Mutating a nanobody against a sulfur carrier protein

The target is the molybdopterin synthase sulfur carrier subunit from Candidatus Hadarchaeia: MPKVKVKYYLTFKEITGKREEEIDLNGEGTVDELLKLLIKKYGKRFESSILDENKQLSPYIRILVNEKETDTKAKLGENDVVYILFPPSGGNEVR

The starting binder is a nanobody, numbered sequentially along its chain: QVQLQESGGGLVQAGGSLRLSCAASGNTSRLYIMGWYRQAPGKEREFVAAIDIFGGTDYADSVKGRFTISRDNAKNTVYLQMNSLKPEDTAVYYCASGTGTYWGQGTQVTVSS

Co-folded model of the target and the binder:
Amino acid sequence: MPKVKVKYYLTFKEITGKREEEIDLNGEGTVDELLKLLIKKYGKRFESSILDENKQLSPYIRILVNEKETDTKAKLGENDVVYILFPPSGGNEVR
Amino acid sequence: QVQLQESGGGLVQAGGSLRLSCAASGNTSRLYIMGWYRQAPGKEREFVAAIDIFGGTDYADSVKGRFTISRDNAKNTVYLQMNSLKPEDTAVYYCASGTGTYWGQGTQVTVSS
Repeated sequence: MPKVKVKYYLTFKEITGKREEEIDLNGEGTVDELLKLLIKKYGKRFESSILDENKQLSPYIRILVNEKETDTKAKLGENDVVYILFPPSGGNEVR
Repeated sequence: QVQLQESGGGLVQAGGSLRLSCAASGNTSRLYIMGWYRQAPGKEREFVAAIDIFGGTDYADSVKGRFTISRDNAKNTVYLQMNSLKPEDTAVYYCASGTGTYWGQGTQVTVSS
């Protein structure tokens, strides 16, 4: 089962309290499975930051795996490094 | 492949300033996040600052208000302006890509009292 490193930036650093952590993936080892594990670990604040009102990945979220933008179907391998990007301007404060 | 080259390190007195540069070459279109890290002798490498392609920045608490990260995407260069330097800022400073795939060789910064 692959161990991956997840790095957190800005909003996600605030939610998780960490700049990075290692996650052991179970099962198929996809980005989608990683996101589900993180939602379970960090709860609704994390979920609402990455999913839209229809529970789909927000179009403002970028997923990087080893510097390459990917989608949620991508498989993760041992020692892959994953970054979740949320643009500061695209993460506008709700008025 | 991306190559990162740091420059601008040196010896400076406490209270002084230095500006580090990190020039990126190669396939640089994938550098969504760039950052600076530092490592003092006998210590683990630590985060200093990061900047994304949207201009969003993050700083370690120990440097906030004294250091400013910026980028010039036309030149594929990231800068670290270091003001009000302290002896505890002494370290080798590394430029790195956000996921840590690419690292520079490091530039020494020594702050004397």

All structures and binding effects here are computed, not measured.

Do glutamate in place of the binder's Asp58 and alanine in place of its Gly98 do anything to binding? Yes, they are predicted to weaken it greatly. Asp58 forms salt bridges with the target's Lys13 and Arg19, and Gly98's backbone hydrogen-bonds to target Lys7. The variant has no reliable placement on the target, and this design cannot separate the mutations.

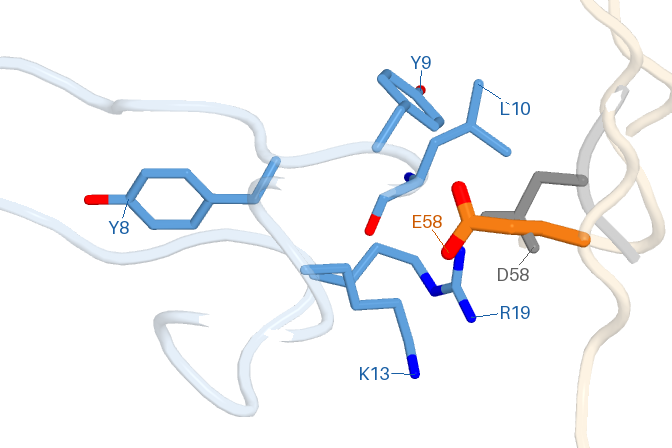
Glutamate (orange) in place of Asp58 (gray), with target Tyr9, Leu10, Lys13 and Arg19 (blue). The close-ups each come from a single predicted structure, whose polar contacts are dashed; a bond that most other predictions lack is treated as absent in the text.

With tyrosine in place of Thr57 and isoleucine in place of Thr101, is the binder better, worse or equivalent? Far worse, by prediction. Thr57 only grazes target Tyr9 and Leu10, while Thr101 rests against target Glu67. No convincing complex emerges. Isoleucine may suit that charged neighbor poorly, but either mutation could be responsible.

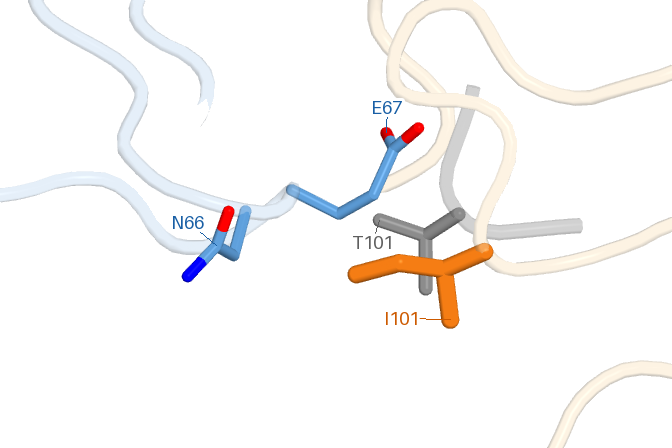
Isoleucine in place of Thr101, with target Asn66 and Glu67.

If only alanine in place of Gly98 goes into the binder, is the complex more or less stable? Less stable, as modelled. Alanine keeps the backbone bond to target Lys7 and adds contact with target Tyr83, but the binder's Thr99 loses a hydrogen bond to the backbone of target Glu67. The added methyl group may nudge this loop, CDR3, out of position.

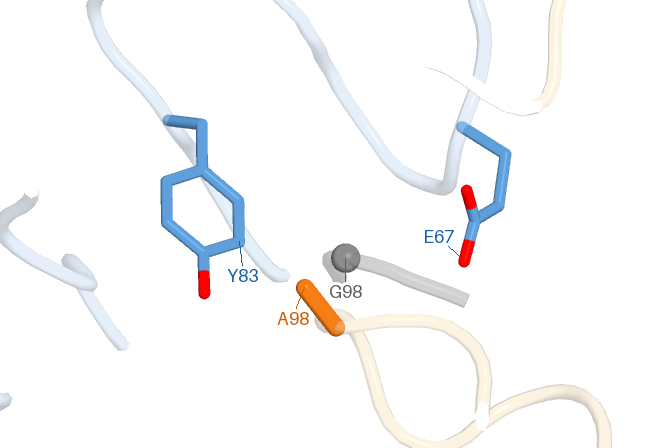
Alanine in place of Gly98, with target Glu67 and Tyr83.

What, is the predicted binding consequence of glycine in place of Asp52? Decline. Asp52 lies against target Tyr9 and shares a backbone hydrogen bond with it. With glycine the binder's position becomes uncertain, perhaps because removing the side chain loosens the CDR2 loop.

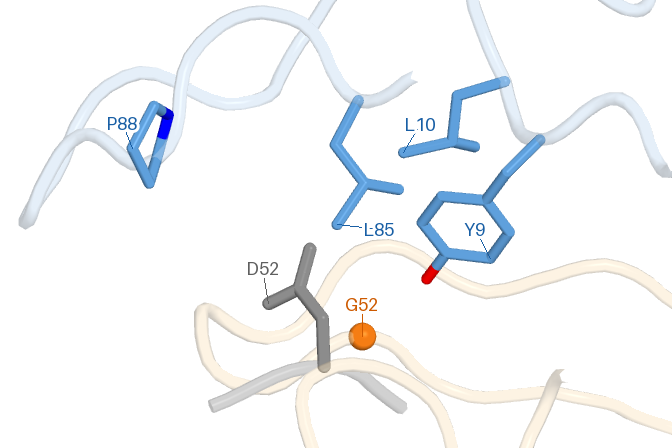
Glycine in place of Asp52, with target Tyr9, Leu10 and Leu85.

Does binding rise with proline in place of Ile33? No, predicted binding falls sharply. Ile33, in the CDR1 loop, nestles against target Tyr83 and Leu85, and the variant finds no dependable fit. Proline restricts the backbone and lacks an amide hydrogen, so it may distort this contact.

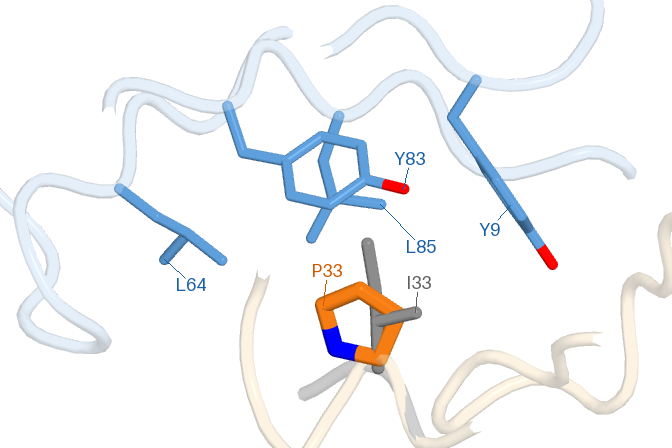
Proline in place of Ile33, overlaid on the earlier pose, with target Tyr83 and Leu85.

Does asparagine in place of Ile33 affect binding at all? Yes, it is predicted to weaken it severely. Again the binder cannot be placed with confidence. A polar amide is probably a poor substitute for hydrocarbon against target Tyr83 and Leu85.

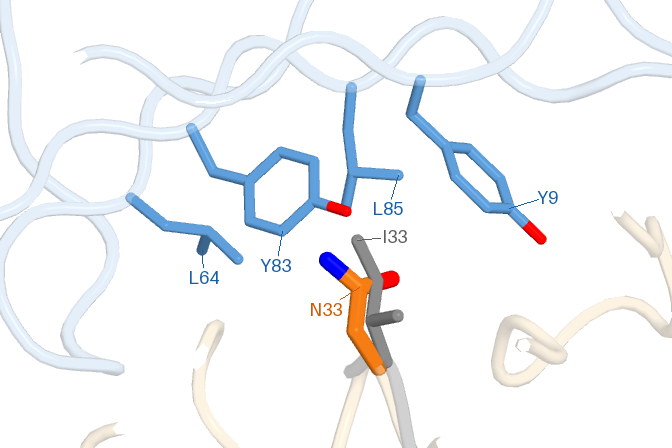
Asparagine in place of Ile33, overlaid on the earlier pose, with target Tyr83 and Leu85.

Does histidine in place of Arg30 make a better, worse or equivalent binder? About equivalent in the prediction. Arg30 sits near another positive charge, target Lys68, whereas histidine just brushes target Glu67. Any relief from repulsion seems to count for little, and the starting sequence remains the best design so far.

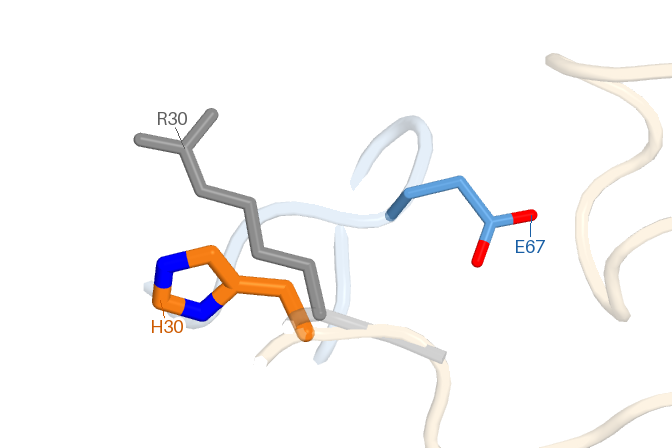
Histidine in place of Arg30, with target Glu67.

With glutamate in place of Asp58 on its own, is the complex more or less stable? Far more stable, as computed, making this the best design so far. Glutamate keeps the salt bridge to target Arg19, still touches target Lys13 without a salt bridge, and gains a hydrogen bond to the backbone of target Leu10. Elsewhere, the binder's Arg30 gains a salt bridge to target Glu69 and its Tyr32 meets target Arg62, while its Asp52 and Gly56 lose backbone bonds to target Tyr9.

Glutamate's extra reach may let the whole binder settle differently. The same mutation fares badly alongside alanine at position 98, so a poor pair can hide a useful change.

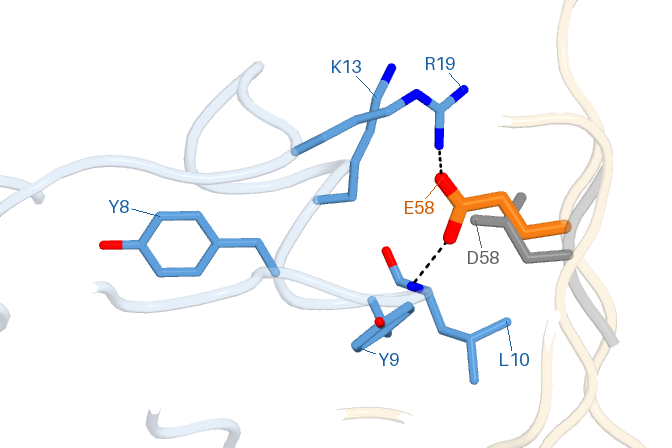
Glutamate in place of Asp58, with target Leu10, Lys13 and Arg19.

With Glu58 carried forward, what do alanine in place of Phe54 and phenylalanine in place of Ser97 mean for binding? A steep predicted decline. Phe54 lies against target Leu85, Pro87, Pro88 and Gly91 through Glu93, and Ser97 hydrogen-bonds to target Glu67. No trustworthy arrangement remains, which could reflect losing the ring, replacing the hydroxyl, or both.

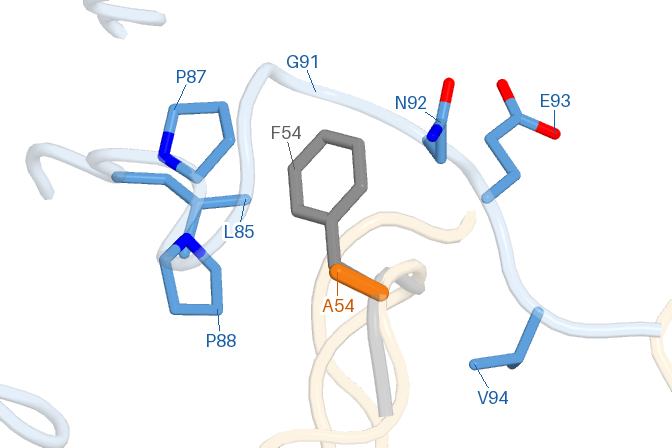
Alanine in place of Phe54, overlaid on the earlier pose, with target Leu85, Pro87 and Pro88.

Does binding rise with lysine in place of Phe54 and histidine in place of Ser97? No, it is expected to fall a long way. The modelled complex is unreliable. Lysine may match the target's prolines poorly, and histidine may be too bulky beside target Glu67, but neither is tested alone.

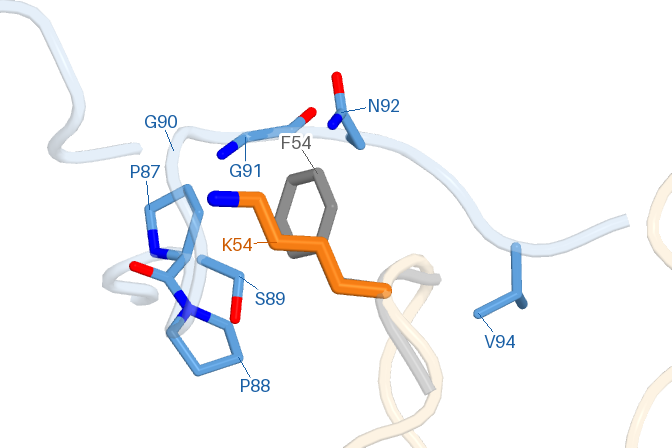
Lysine in place of Phe54, overlaid on the earlier pose, with target Pro87 and Pro88.

Does asparagine in place of Asp52 do anything to binding? Yes, it greatly weakens predicted binding. In the best design so far, Asp52 touches target Leu10 and Leu85, while the variant has no clear binding position. Those contacts do not explain why a neutral side chain of similar size costs so much.

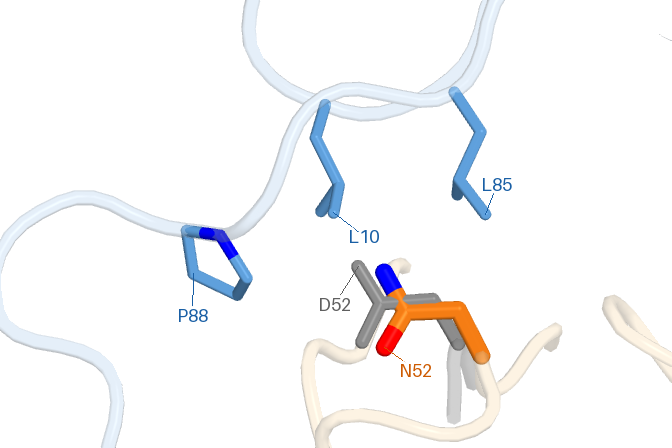
Asparagine in place of Asp52, with target Leu10, Leu85 and Pro88.

Is the binder better, worse or equivalent with alanine in place of Gly56 and aspartate in place of Gly98? Much worse, as modelled. Gly56 hardly meets target Leu10, but Gly98 makes backbone hydrogen bonds to target Lys7, Tyr9 and Glu67. No credible fit survives. Aspartate could crowd this spot and repel that glutamate, though the alanine may contribute.

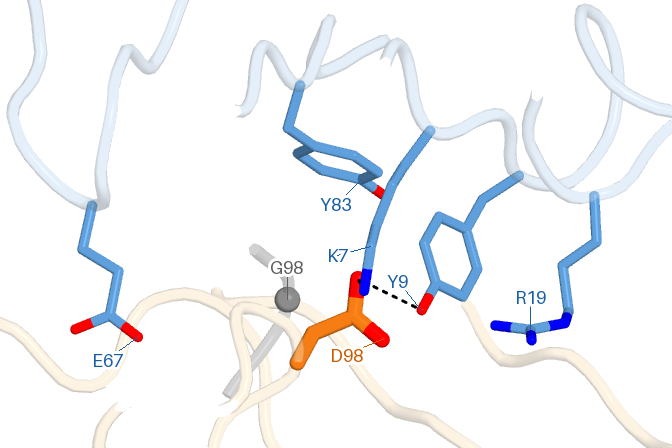
Aspartate in place of Gly98, with target Lys7, Tyr9 and Glu67.

Would leucine in place of Ile33 and arginine in place of Gly98 make the complex more or less stable? Far less stable, by prediction. Ile33 now contacts target Tyr9, Tyr83 and Leu85, with a backbone bond to Tyr83. The variant's placement is doubtful. Leucine branches differently, and arginine may not fit where glycine approaches so closely.

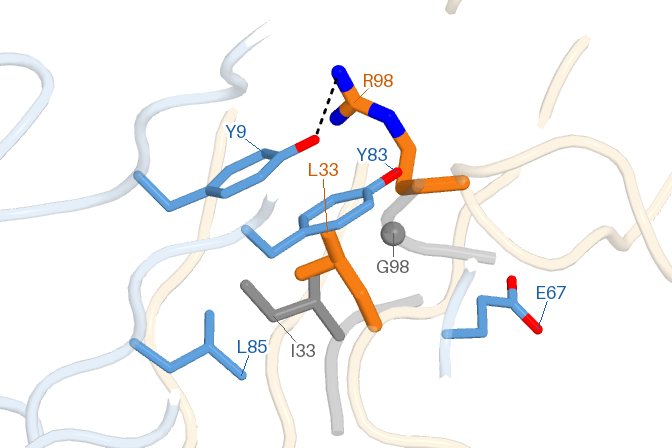
Leucine in place of Ile33 and arginine in place of Gly98, with target Glu67 and Tyr83.

What is the binding consequence of valine in place of Arg30 and phenylalanine in place of Tyr32? A large computed decline. Valine gives up the salt bridge to target Glu69 and only skims target Glu67. Phenylalanine still meets target Leu64 and Leu85, but loses contact with target Arg62 and the hydrogen bond to target Glu69. Releasing Glu69 plausibly outweighs a new backbone bond between binder Gly100 and target Glu67.

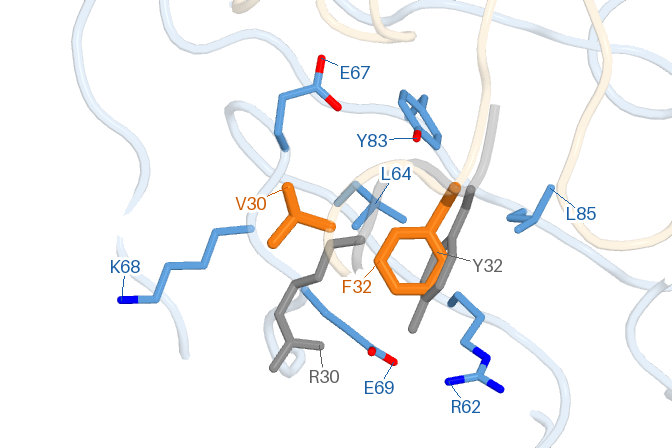
Valine in place of Arg30 and phenylalanine in place of Tyr32, with target Arg62, Leu64 and Glu69.

Does binding rise with methionine in place of Ala50 and valine in place of Glu58? No, predicted binding drops heavily. Ala50 sits against target Tyr9, where methionine may be too large, and valine cannot reproduce Glu58's salt bridge to target Arg19. There is no dependable complex in which to check either idea.

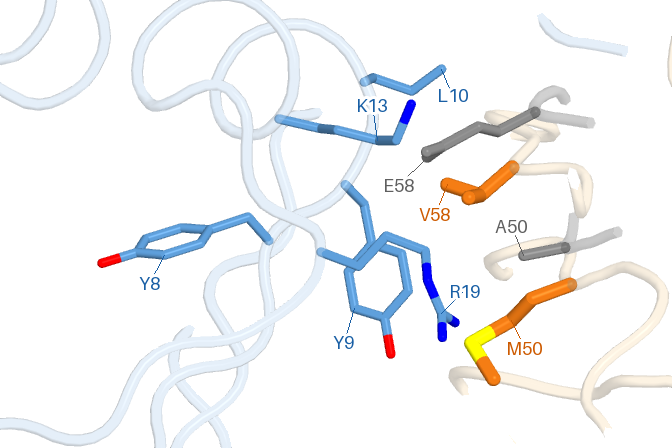
Methionine in place of Ala50 and valine in place of Glu58, with target Tyr9 and Arg19.

Do valine in place of Ile33 and alanine in place of Thr99 change binding? Yes, they are predicted to strengthen it, and both are kept. Valine preserves isoleucine's contacts with target Tyr9, Tyr83 and Leu85. Alanine loses threonine's side-chain hydrogen bonds to target Glu67, but keeps the backbone bond and still fits against target Asn66, Glu67, Val81 and Tyr83.

The binder's Arg30 also switches its salt bridge from target Glu69 to Glu93, its Tyr32 reaches target Tyr83, and its Phe54 reaches target Arg62. Smaller side chains may allow closer seating, though neither mutation can take sole credit.

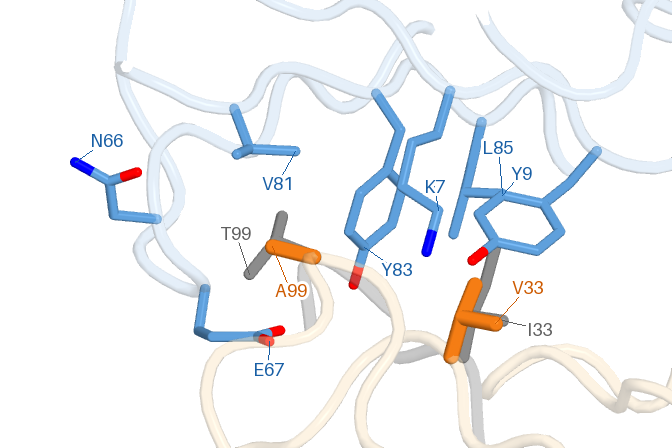
Valine in place of Ile33 and alanine in place of Thr99, with target Glu67, Tyr83 and Leu85.

The best design overall carries Val33, Glu58 and Ala99, and is predicted to bind far better than the start, with a confidently modelled interface: QVQLQESGGGLVQAGGSLRLSCAASGNTSRLYVMGWYRQAPGKEREFVAAIDIFGGTEYADSVKGRFTISRDNAKNTVYLQMNSLKPEDTAVYYCASGAGTYWGQGTQVTVSS

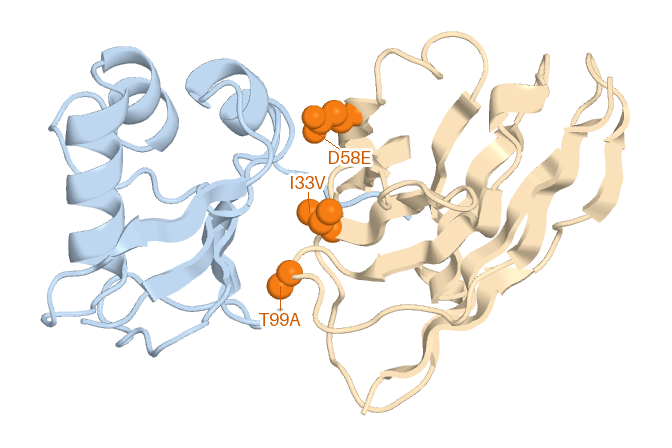
The final complex, with the target pale blue, the binder pale orange and the changed side chains as orange spheres.

For this target, the predictions favor nonpolar contact around its Tyr83 and Leu85, bordered by polar bonds. In the binder, that means a compact, beta-branched hydrophobic residue at 33, Tyr32 hydrogen-bonding to target Glu69, and Phe54 against target Pro87 and Pro88. Glutamate at 58, reaching target Arg19 and the Leu10 backbone, is the clearest single gain. Small residues at 97 through 99, especially Gly98, appear to let CDR3 hydrogen-bond to target Lys7, Tyr9 and Glu67.

The predictions disfavor proline or asparagine at binder position 33, glycine or asparagine at 52, and added bulk at 98. Removing Phe54's ring or Tyr32's hydroxyl, or enlarging Ser97, also looks risky, although that evidence comes only from paired mutations.